The starting design is an 81-residue minibinder that lays its third and fourth helices against a SMI1 / KNR4 family protein from Neisseriaceae. Every structure and outcome here is a model prediction, not an experimental finding.

Target: MLDNLYPDVVLLAGGGQTPSCPVPPISPAPPPDYRALLRHPDDFEFSVNGCCVRIWNAAGCLGSVDNQHFGGFHAIKRHLPQALAMGDDGGGGLFLHMAGAAGKGLYYCRAADLDAAEAVKIADSLRGLLAEGQGRAQLAAL

Starting binder: MEELIRRFEELLERADPDIRRAFRKLLRAMLSANSPDQRDEYHDAFRDVQDRFADSADRELLDAMFDLLIEMWKEVKRENR

Computed backbone of the complex, before any changes:
Amino acid sequence: MLDNLYPDVVLLAGGGQTPSCPVPPISPAPPPDYRALLRHPDDFEFSVNGCCVRIWNAAGCLGSVDNQHFGGFHAIKRHLPQALAMGDDGGGGLFLHMAGAAGKGLYYCRAADLDAAEAVKIADSLRGLLAEGQGRAQLAAL
Amino acid sequence: MEELIRRFEELLERADPDIRRAFRKLLRAMLSANSPDQRDEYHDAFRDVQDRFADSADRELLDAMFDLLIEMWKEVKRENR
């Protein structure tokens, strides 16, 4: 994935160290492409066609699951218990691994509007977004 | 909705003045959000308050207030259908 970023993707931060960290227990289970990034100690920050996409390290992901200490106060476990929050847009938007109206995949939802009906599927996976060019129209419409 | 607002106001009375002012403004923005532009304003304000108080020692109180705003927003959307 990181070796094959889509042309409009710029890696701004993260990935400077060999991915050797054990991935702690996380529930719901992270998808395989996110698990690969969770082996890195740092957050990843990407620009995807000019949009900020920050993908959290294990501490950030676990903090989001516990509804504490992730750049703000996110109530994911309370309002979207089947979703795994795994990143943000540098503002009030969240990237979520979940099964929504368009099937299983990577969704976007505003932190103030944690409602499955409002979640927009932007890609089939993180690989779909970062390596395969998915989600550009959806990100532009946000 | 009246019960959610009552619970929110109870939490506001426990909050430091800066937190109380920010969340009252946020509540007004939420209740006034009837157009797409007003909804965008509410979402921006919500994000700004999250950032402003990200490192506050009053994490439990802030979390409860954000949870109530999220529940109230669901109710606002339901009432406007």

Helix 3 rests on the target's glycine-rich loops and Arg110 to Ala112. Helix 4 runs past the target's Arg78, His79 and Leu114 to the acidic Asp113, Asp115 and Glu118. Each step modifies the best design so far, called the reference. Replaced residues are always the binder's, and the partners they touch are the target's.

## Step 1: Around the loop

What comes of asparagine in place of Asp55, lysine in place of Arg59 and alanine in place of Arg78? Only Arg59 has a steady partner, the target's His69.

The modelled interface improves, and this becomes the reference. Lys59 just grazes Val65 and the other two touch nothing steadily. The binder shifts, bringing its Met30 to Ala112 and its Arg39 to Leu142, but the contacts offer no clear explanation.

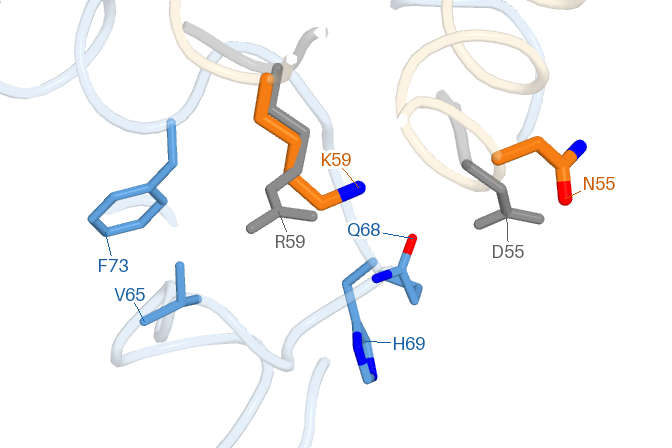
Lys59 and Asn55 near target Val65, Gln68 and His69, with old side chains gray, new ones orange and target residues blue. Here and below, any dashes link polar atoms that lie close in one sampled model; only those that persist from model to model count as bonds in the text.

## Step 2: Positions 46 and 67

How does the design fare with valine in place of Phe46 and glutamate in place of Asp67? The ring lies against the target's Phe70, Gly92 and Ala111, while Asp67 salt-bridges Arg78 and hydrogen-bonds His79.

It scores below the reference. Glu67 keeps both bonds, but Val46 reaches only Ala112, so the missing ring is the likelier cause.

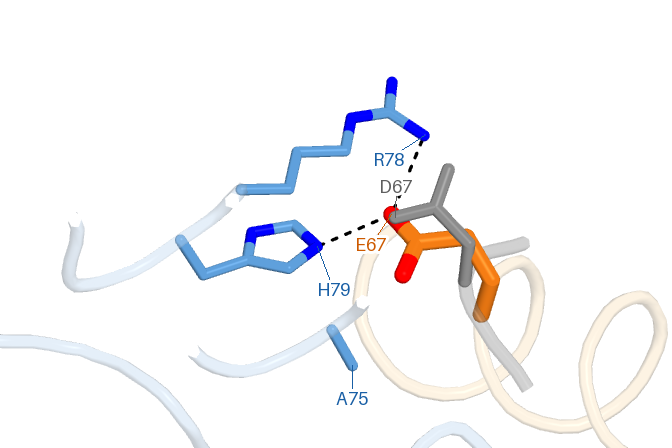
Glutamate in place of Asp67, beside target Arg78 and His79.

## Step 3: Three charged side chains

What about glutamate in place of Tyr42, aspartate in place of Phe46 and arginine in place of Lys77? Tyr42 hydrogen-bonds the backbone of Gly92, Ala111 and Ala112, next to Phe46. Lys77 pairs with Asp113, Asp115 and Glu118.

The variant ranks far lower, with no reliable placement. Two acids probably suit this largely nonpolar patch poorly.

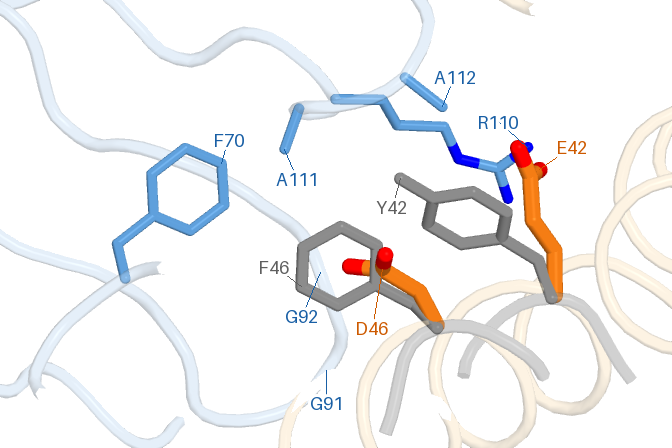
Glu42 and Asp46 overlaid on the reference pose, near target Gly92, Ala111 and Ala112.

## Step 4: Positions 53, 63 and 70

Next come asparagine in place of Phe53, glutamate in place of Asp63 and alanine in place of Ile70. Phe53 touches Gly71, Asp63 brushes His74, and Ile70 nestles against His79, Ala112 and Leu114. What happens?

The modelled interface deteriorates. Glu63 gains backbone hydrogen bonds from Gly72 to His74, but Asn53 loses contact and Ala70 keeps only His79. Lost hydrophobic packing may outweigh the new bonds.

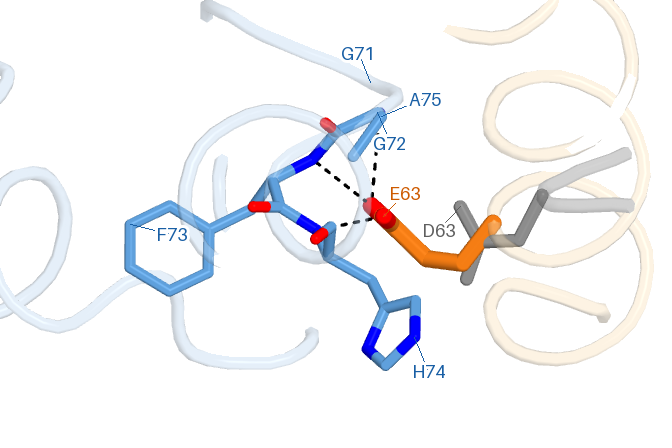
Glutamate in place of Asp63, beside target Gly72, Phe73 and His74.

## Step 5: Charges on helix 4

What follows from lysine in place of Phe66 and glutamate in place of Lys77? Phe66 sits against the target's Phe70, Ala75, Ala111 and Ala112, and Lys77 faces the three acids.

The design is far less likely to bind, by the model, and finds no convincing pose. Charge in a nonpolar site and repulsion among acids are both plausible causes.

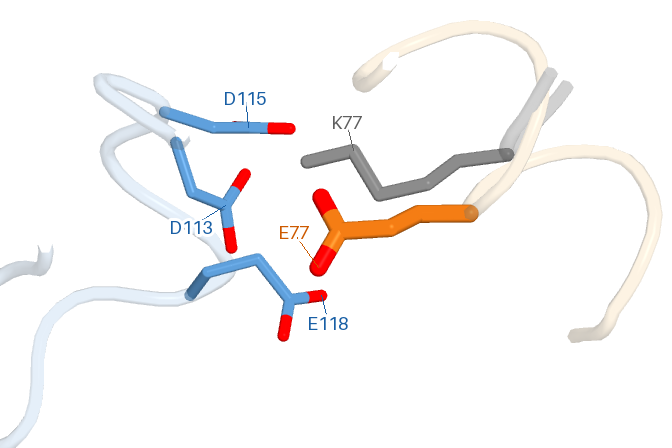
Glutamate in place of Lys77, with target Asp113, Asp115 and Glu118.

## Step 6: Along helix 3

Consider methionine in place of Tyr42, lysine in place of Arg47 and methionine in place of Ala54. Tyr42 has its backbone hydrogen bonds, Arg47 makes one to Gly90, and Ala54 has no steady partner. Does the ranking move?

The combination is predicted to be neutral. Met42 touches Ala112, Lys47 lies on Gly91 and Gly92, and Met54 stays free. Tyrosine's bonds seem dispensable here, perhaps offset by new contacts in the shifted pose.

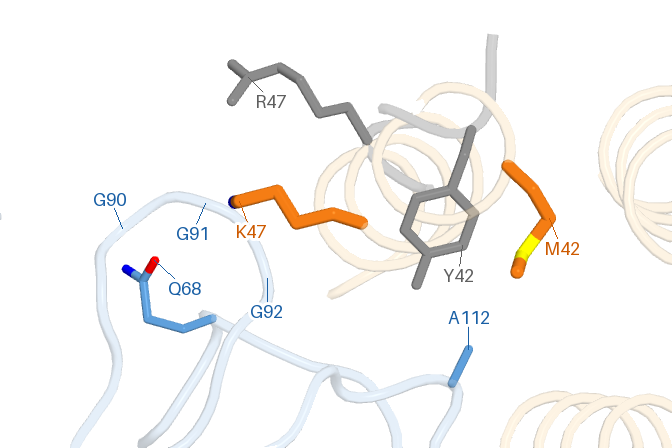
Met42 and Lys47 near target Gly91, Gly92 and Ala112, with the old binder overlaid on the new pose.

## Step 7: Positions 53, 59 and 67

What of leucine in place of Phe53, valine in place of Lys59 and glycine in place of Asp67? The old residues meet Gly71, Val65 (lightly), and Arg78 and His79, respectively.

The variant ranks lower. Leu53 and Val59 make only glancing contacts and Gly67 none, though the binder's Glu71 takes over the salt bridge to Arg78. Glycine may also loosen the helix.

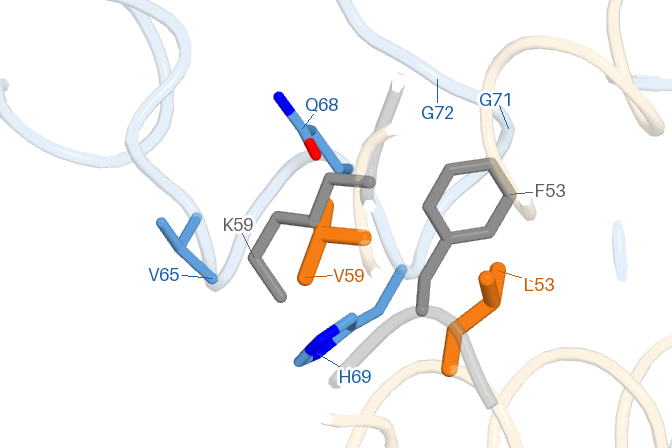
Leu53 and Val59 near target Val65, Gln68 and Gly71.

## Step 8: Positions 46, 50 and 67

What do lysine in place of Phe46 and asparagine in place of both Gln50 and Asp67 do? Phe46 and Gln50 share the target's Phe70, Gln50 also bonds to His69's backbone, and Asp67 holds Arg78.

They are predicted to be strongly deleterious, leaving no trustworthy pose. Charging a nonpolar site and giving up a salt bridge could both contribute.

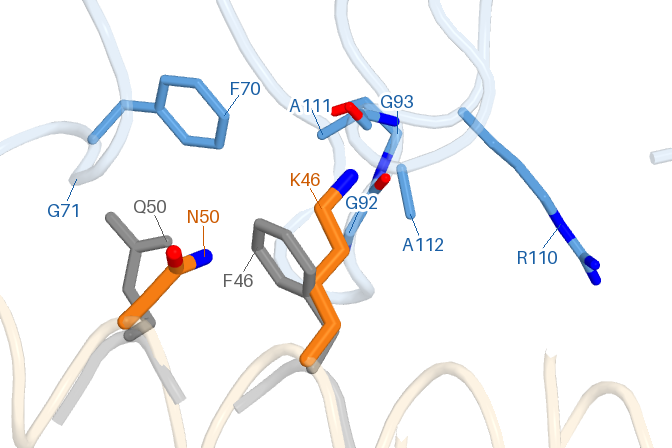
Lys46 and Asn50 overlaid on the reference pose, near target Phe70, Gly92 and Ala111.

## Step 9: The rings of helix 4

How about arginine in place of Lys59, asparagine in place of Phe66 and phenylalanine in place of Trp73? Lys59 skims Val65, Phe66 covers Phe70 and three alanines, and Trp73 hydrogen-bonds Asp113.

The design scores far below the reference and cannot be placed reliably. Asn66 is the main suspect, being small and polar where a large nonpolar ring sat.

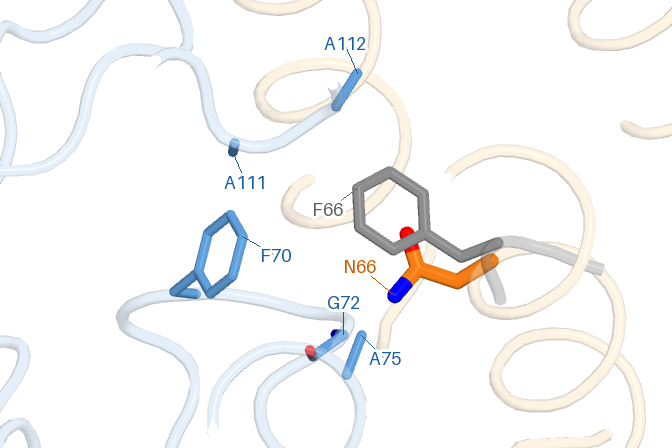
Asn66 overlaid on the reference pose, near target Phe70, Ala75, Ala111 and Ala112.

## Step 10: Two phenylalanines

What happens with leucine in place of Phe46 and methionine in place of Phe66? Both rings touch the target's Phe70 and Ala111.

The variant ranks far lower, again without a dependable pose. Hydrophobicity alone appears insufficient, and ring size or shape may matter at one or both sites.

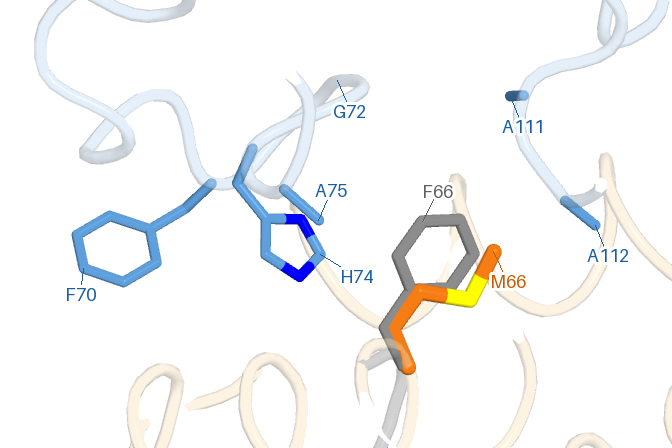
Methionine in place of Phe66, with target Phe70, Ala75, Ala111 and Ala112.

## Step 11: Around Ala112

And glutamate in place of Tyr42, tyrosine in place of Phe46 and valine in place of Ile70? Tyr42 and Ile70 both touch Ala112, while Phe46 covers neighbouring Ala111.

The modelled interface deteriorates. Tyr46 preserves the ring's contacts and Glu42 salt-bridges Arg110, but neither Glu42 nor Val70 reaches Ala112, which may explain the drop.

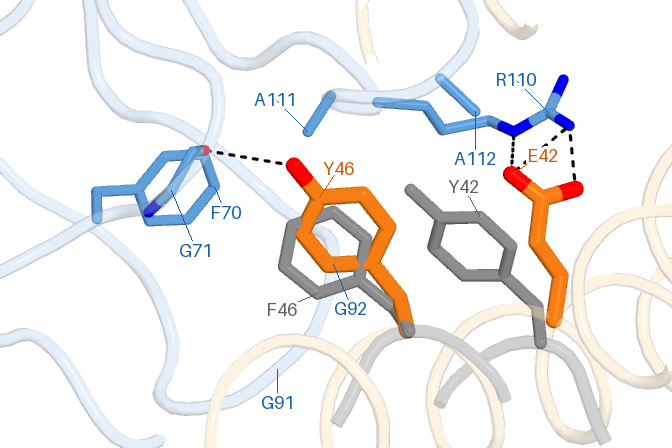
Tyr46 and Glu42 beside target Phe70, Gly92, Arg110 and Ala111.

## Step 12: Facing the glycines

What results from histidine in place of Arg47 and glutamine in place of Asp51? Arg47 hydrogen-bonds Gly90's backbone, and Asp51 has no lasting contact.

The design scores far above the reference and replaces it. In a shifted pose, His47 bonds to the backbone of Gly90 and Gly92 and rests on Gly91 and Gly92, while Gln51 brushes Phe70. Glycines leave their backbone exposed, which probably suits a flat polar ring, although the two replacements are not tested apart.

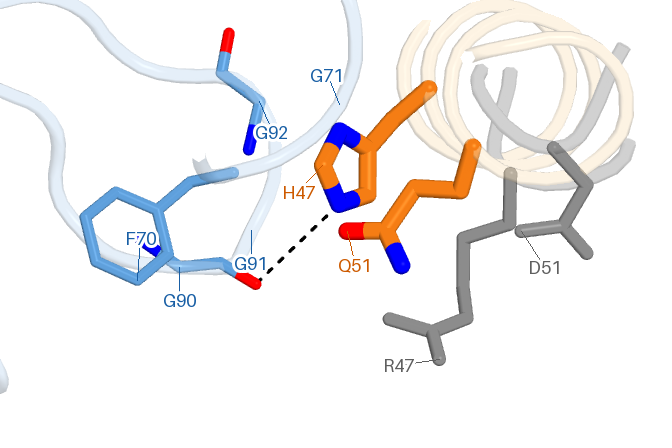
His47 and Gln51 near target Gly90, Gly92 and Phe70, with the old binder overlaid on the new pose.

## Step 13: Beside Arg110

How do glutamate in place of Asp40, lysine in place of His43 and asparagine in place of Asp44 fare? Asp40 now salt-bridges Arg110, His43 leans on Arg110 and Ala112, and Asp44 is unengaged.

They are predicted to be beneficial, giving a new reference. Glu40 keeps the bridge, Lys43 adds one to Asp113, and Asn44 hydrogen-bonds Arg110. Extra polar pairing with no lost partners likely accounts for the gain.

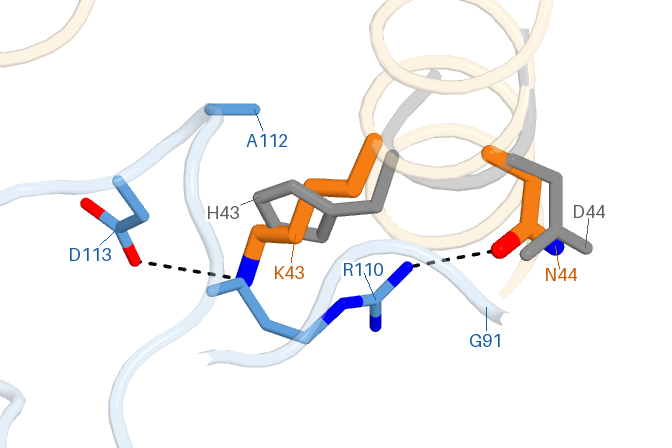
Lys43 and Asn44 beside target Arg110, Ala112 and Asp113.

## Step 14: Positions 50, 55 and 63

What about glutamate in place of Gln50, alanine in place of Asn55 and asparagine in place of Asp63? Asn55 now hydrogen-bonds Gln68, while Gln50 and Asp63 only skim the target, mainly Gly71 to His74.

The variant ranks lower. Glu50 grazes Phe70, Asn63 meets His74 and Ala55 loses its bond. The binder also shifts, parting Glu40 and Lys43 from Arg110, a possible further cost.

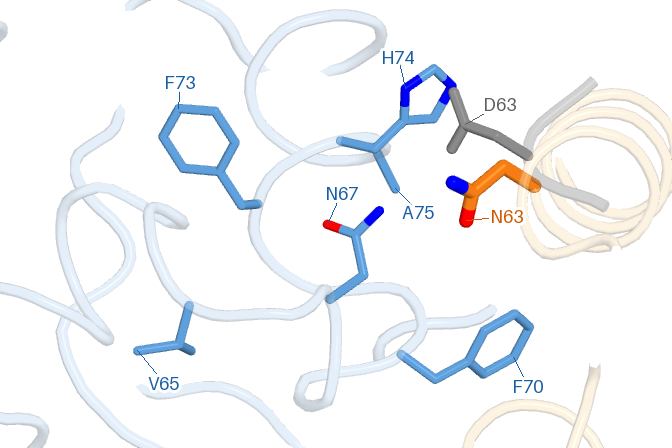
Asparagine in place of Asp63, near target Phe73 and His74.

## Step 15: Positions 54, 59 and 73

What comes of lysine in place of Ala54, arginine in place of Lys59 and phenylalanine in place of Trp73? Ala54 sits on Asn67 and bonds to it through backbone, Lys59 lies on the target's Phe73, and Trp73 hydrogen-bonds Asp113.

The design is less likely to bind, by the model. Arg59 gains a salt bridge to Asp66, but Lys54 moves to Gln68 and position 73 keeps only its packing. The lost hydrogen bonds may matter.

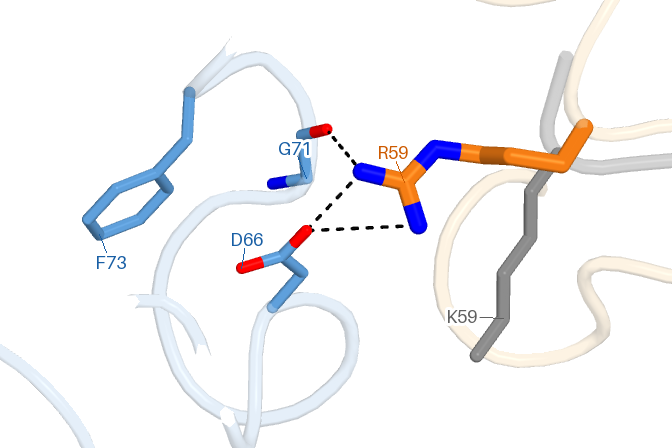
Arginine in place of Lys59, near target Asp66 and Phe73.

## Step 16: Nonpolar side chains

Now take isoleucine in place of Lys43, leucine in place of Phe66 and phenylalanine in place of Lys74. Lys43 pairs with Asp113, Lys74 bonds to His79 and Leu114's backbone, and Phe66 no longer touches the target steadily. What follows?

The modelled interface deteriorates sharply. Ile43 and Phe74 still pack but lose the polar bonds, a likely cause. Leu66 has no partner, though it could disturb the binder's own core.

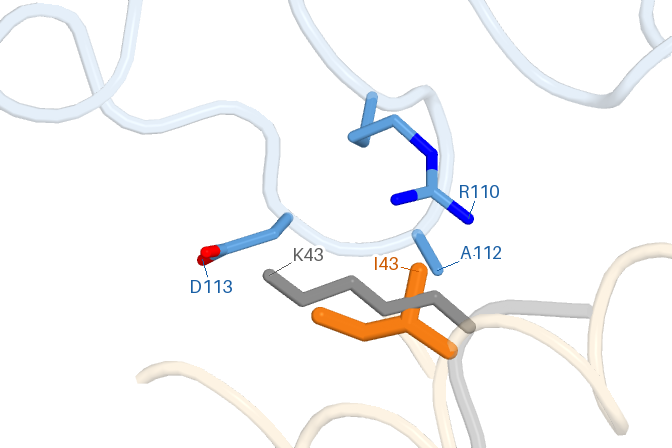
Isoleucine in place of Lys43, beside target Arg110, Ala112 and Asp113.

## Step 17: Positions 59 and 73

What do arginine in place of Lys59 and phenylalanine in place of Trp73 do by themselves? The old residues contact the target's Phe73 and Asp113, respectively.

The pair scores level with the reference, which stays. Arg59 brushes Val65 and Gly71, and the new ring still rests on Asp113. Tryptophan's hydrogen bond seems optional, pointing to Lys54 as the trouble in step 15.

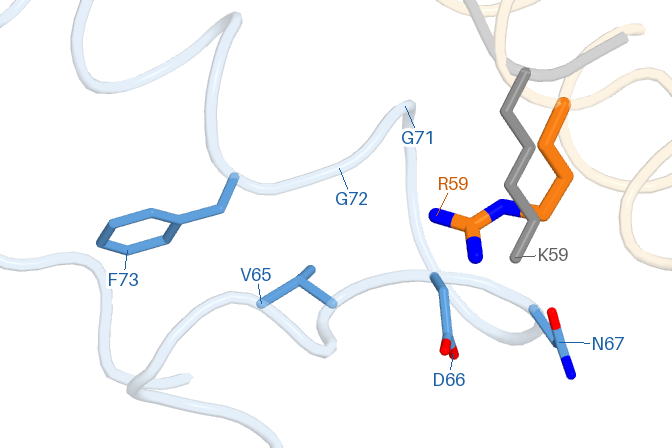
Arginine in place of Lys59, near target Val65, Gly71 and Phe73.

## Step 18: Three lysines

What happens with glutamine in place of Lys43 and glutamate in place of both Lys74 and Lys77? Between them, these lysines contact Asp113, Asp115 and Glu118.

The change is predicted to be strongly deleterious, and no credible pose remains. Acids facing acids probably repel.

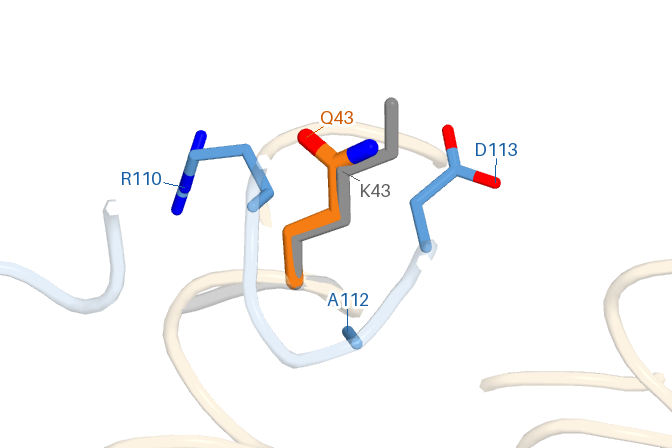
Gln43 overlaid on the reference pose, near target Arg110, Ala112 and Asp113.

## What the target wants

The best design carries the replacements from steps 1, 12 and 13. It ranks far higher than the start and has a confidently predicted interface.

Final binder: MEELIRRFEELLERADPDIRRAFRKLLRAMLSANSPDQREEYKNAFHDVQQRFANSADKELLDAMFDLLIEMWKEVKAENR

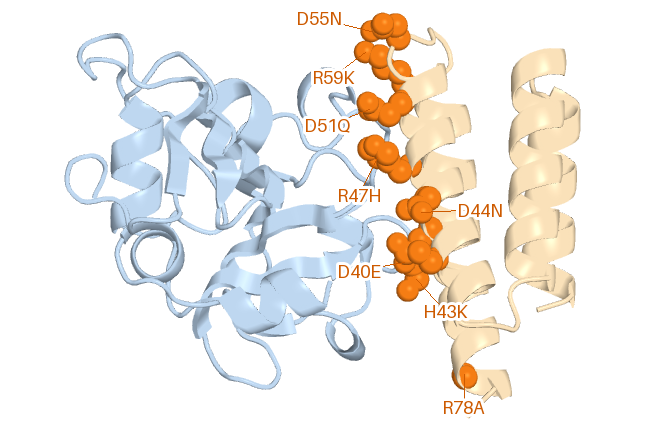
The final complex, with the target pale blue, the binder pale orange and changed side chains as orange spheres.

The predictions favor positive charge toward the target's Asp113, Asp115 and Glu118, supplied by binder Lys43, Lys74, Lys77 and Arg81. They favor binder Glu40 and Asn44 beside the target's Arg110, and an acid at binder position 67 for the target's Arg78. Between these charged edges, the binder's His47 bonds to the glycine loop, Phe46 covers Ala111 and Ala112, and Ile70 packs against His79 and Leu114. In its loop, a small Ala54 and a polar Asn55 meet the target's Asn67 and Gln68.

Binder positions 59 and 73 tolerate similar side chains. The predictions argue against acids at 74 and 77, shrinking Ile70, and giving up the phenylalanine at 46 or 66, even though Phe66 ends without a steady target contact. Since replacements always come in groups, each of these preferences is an inference.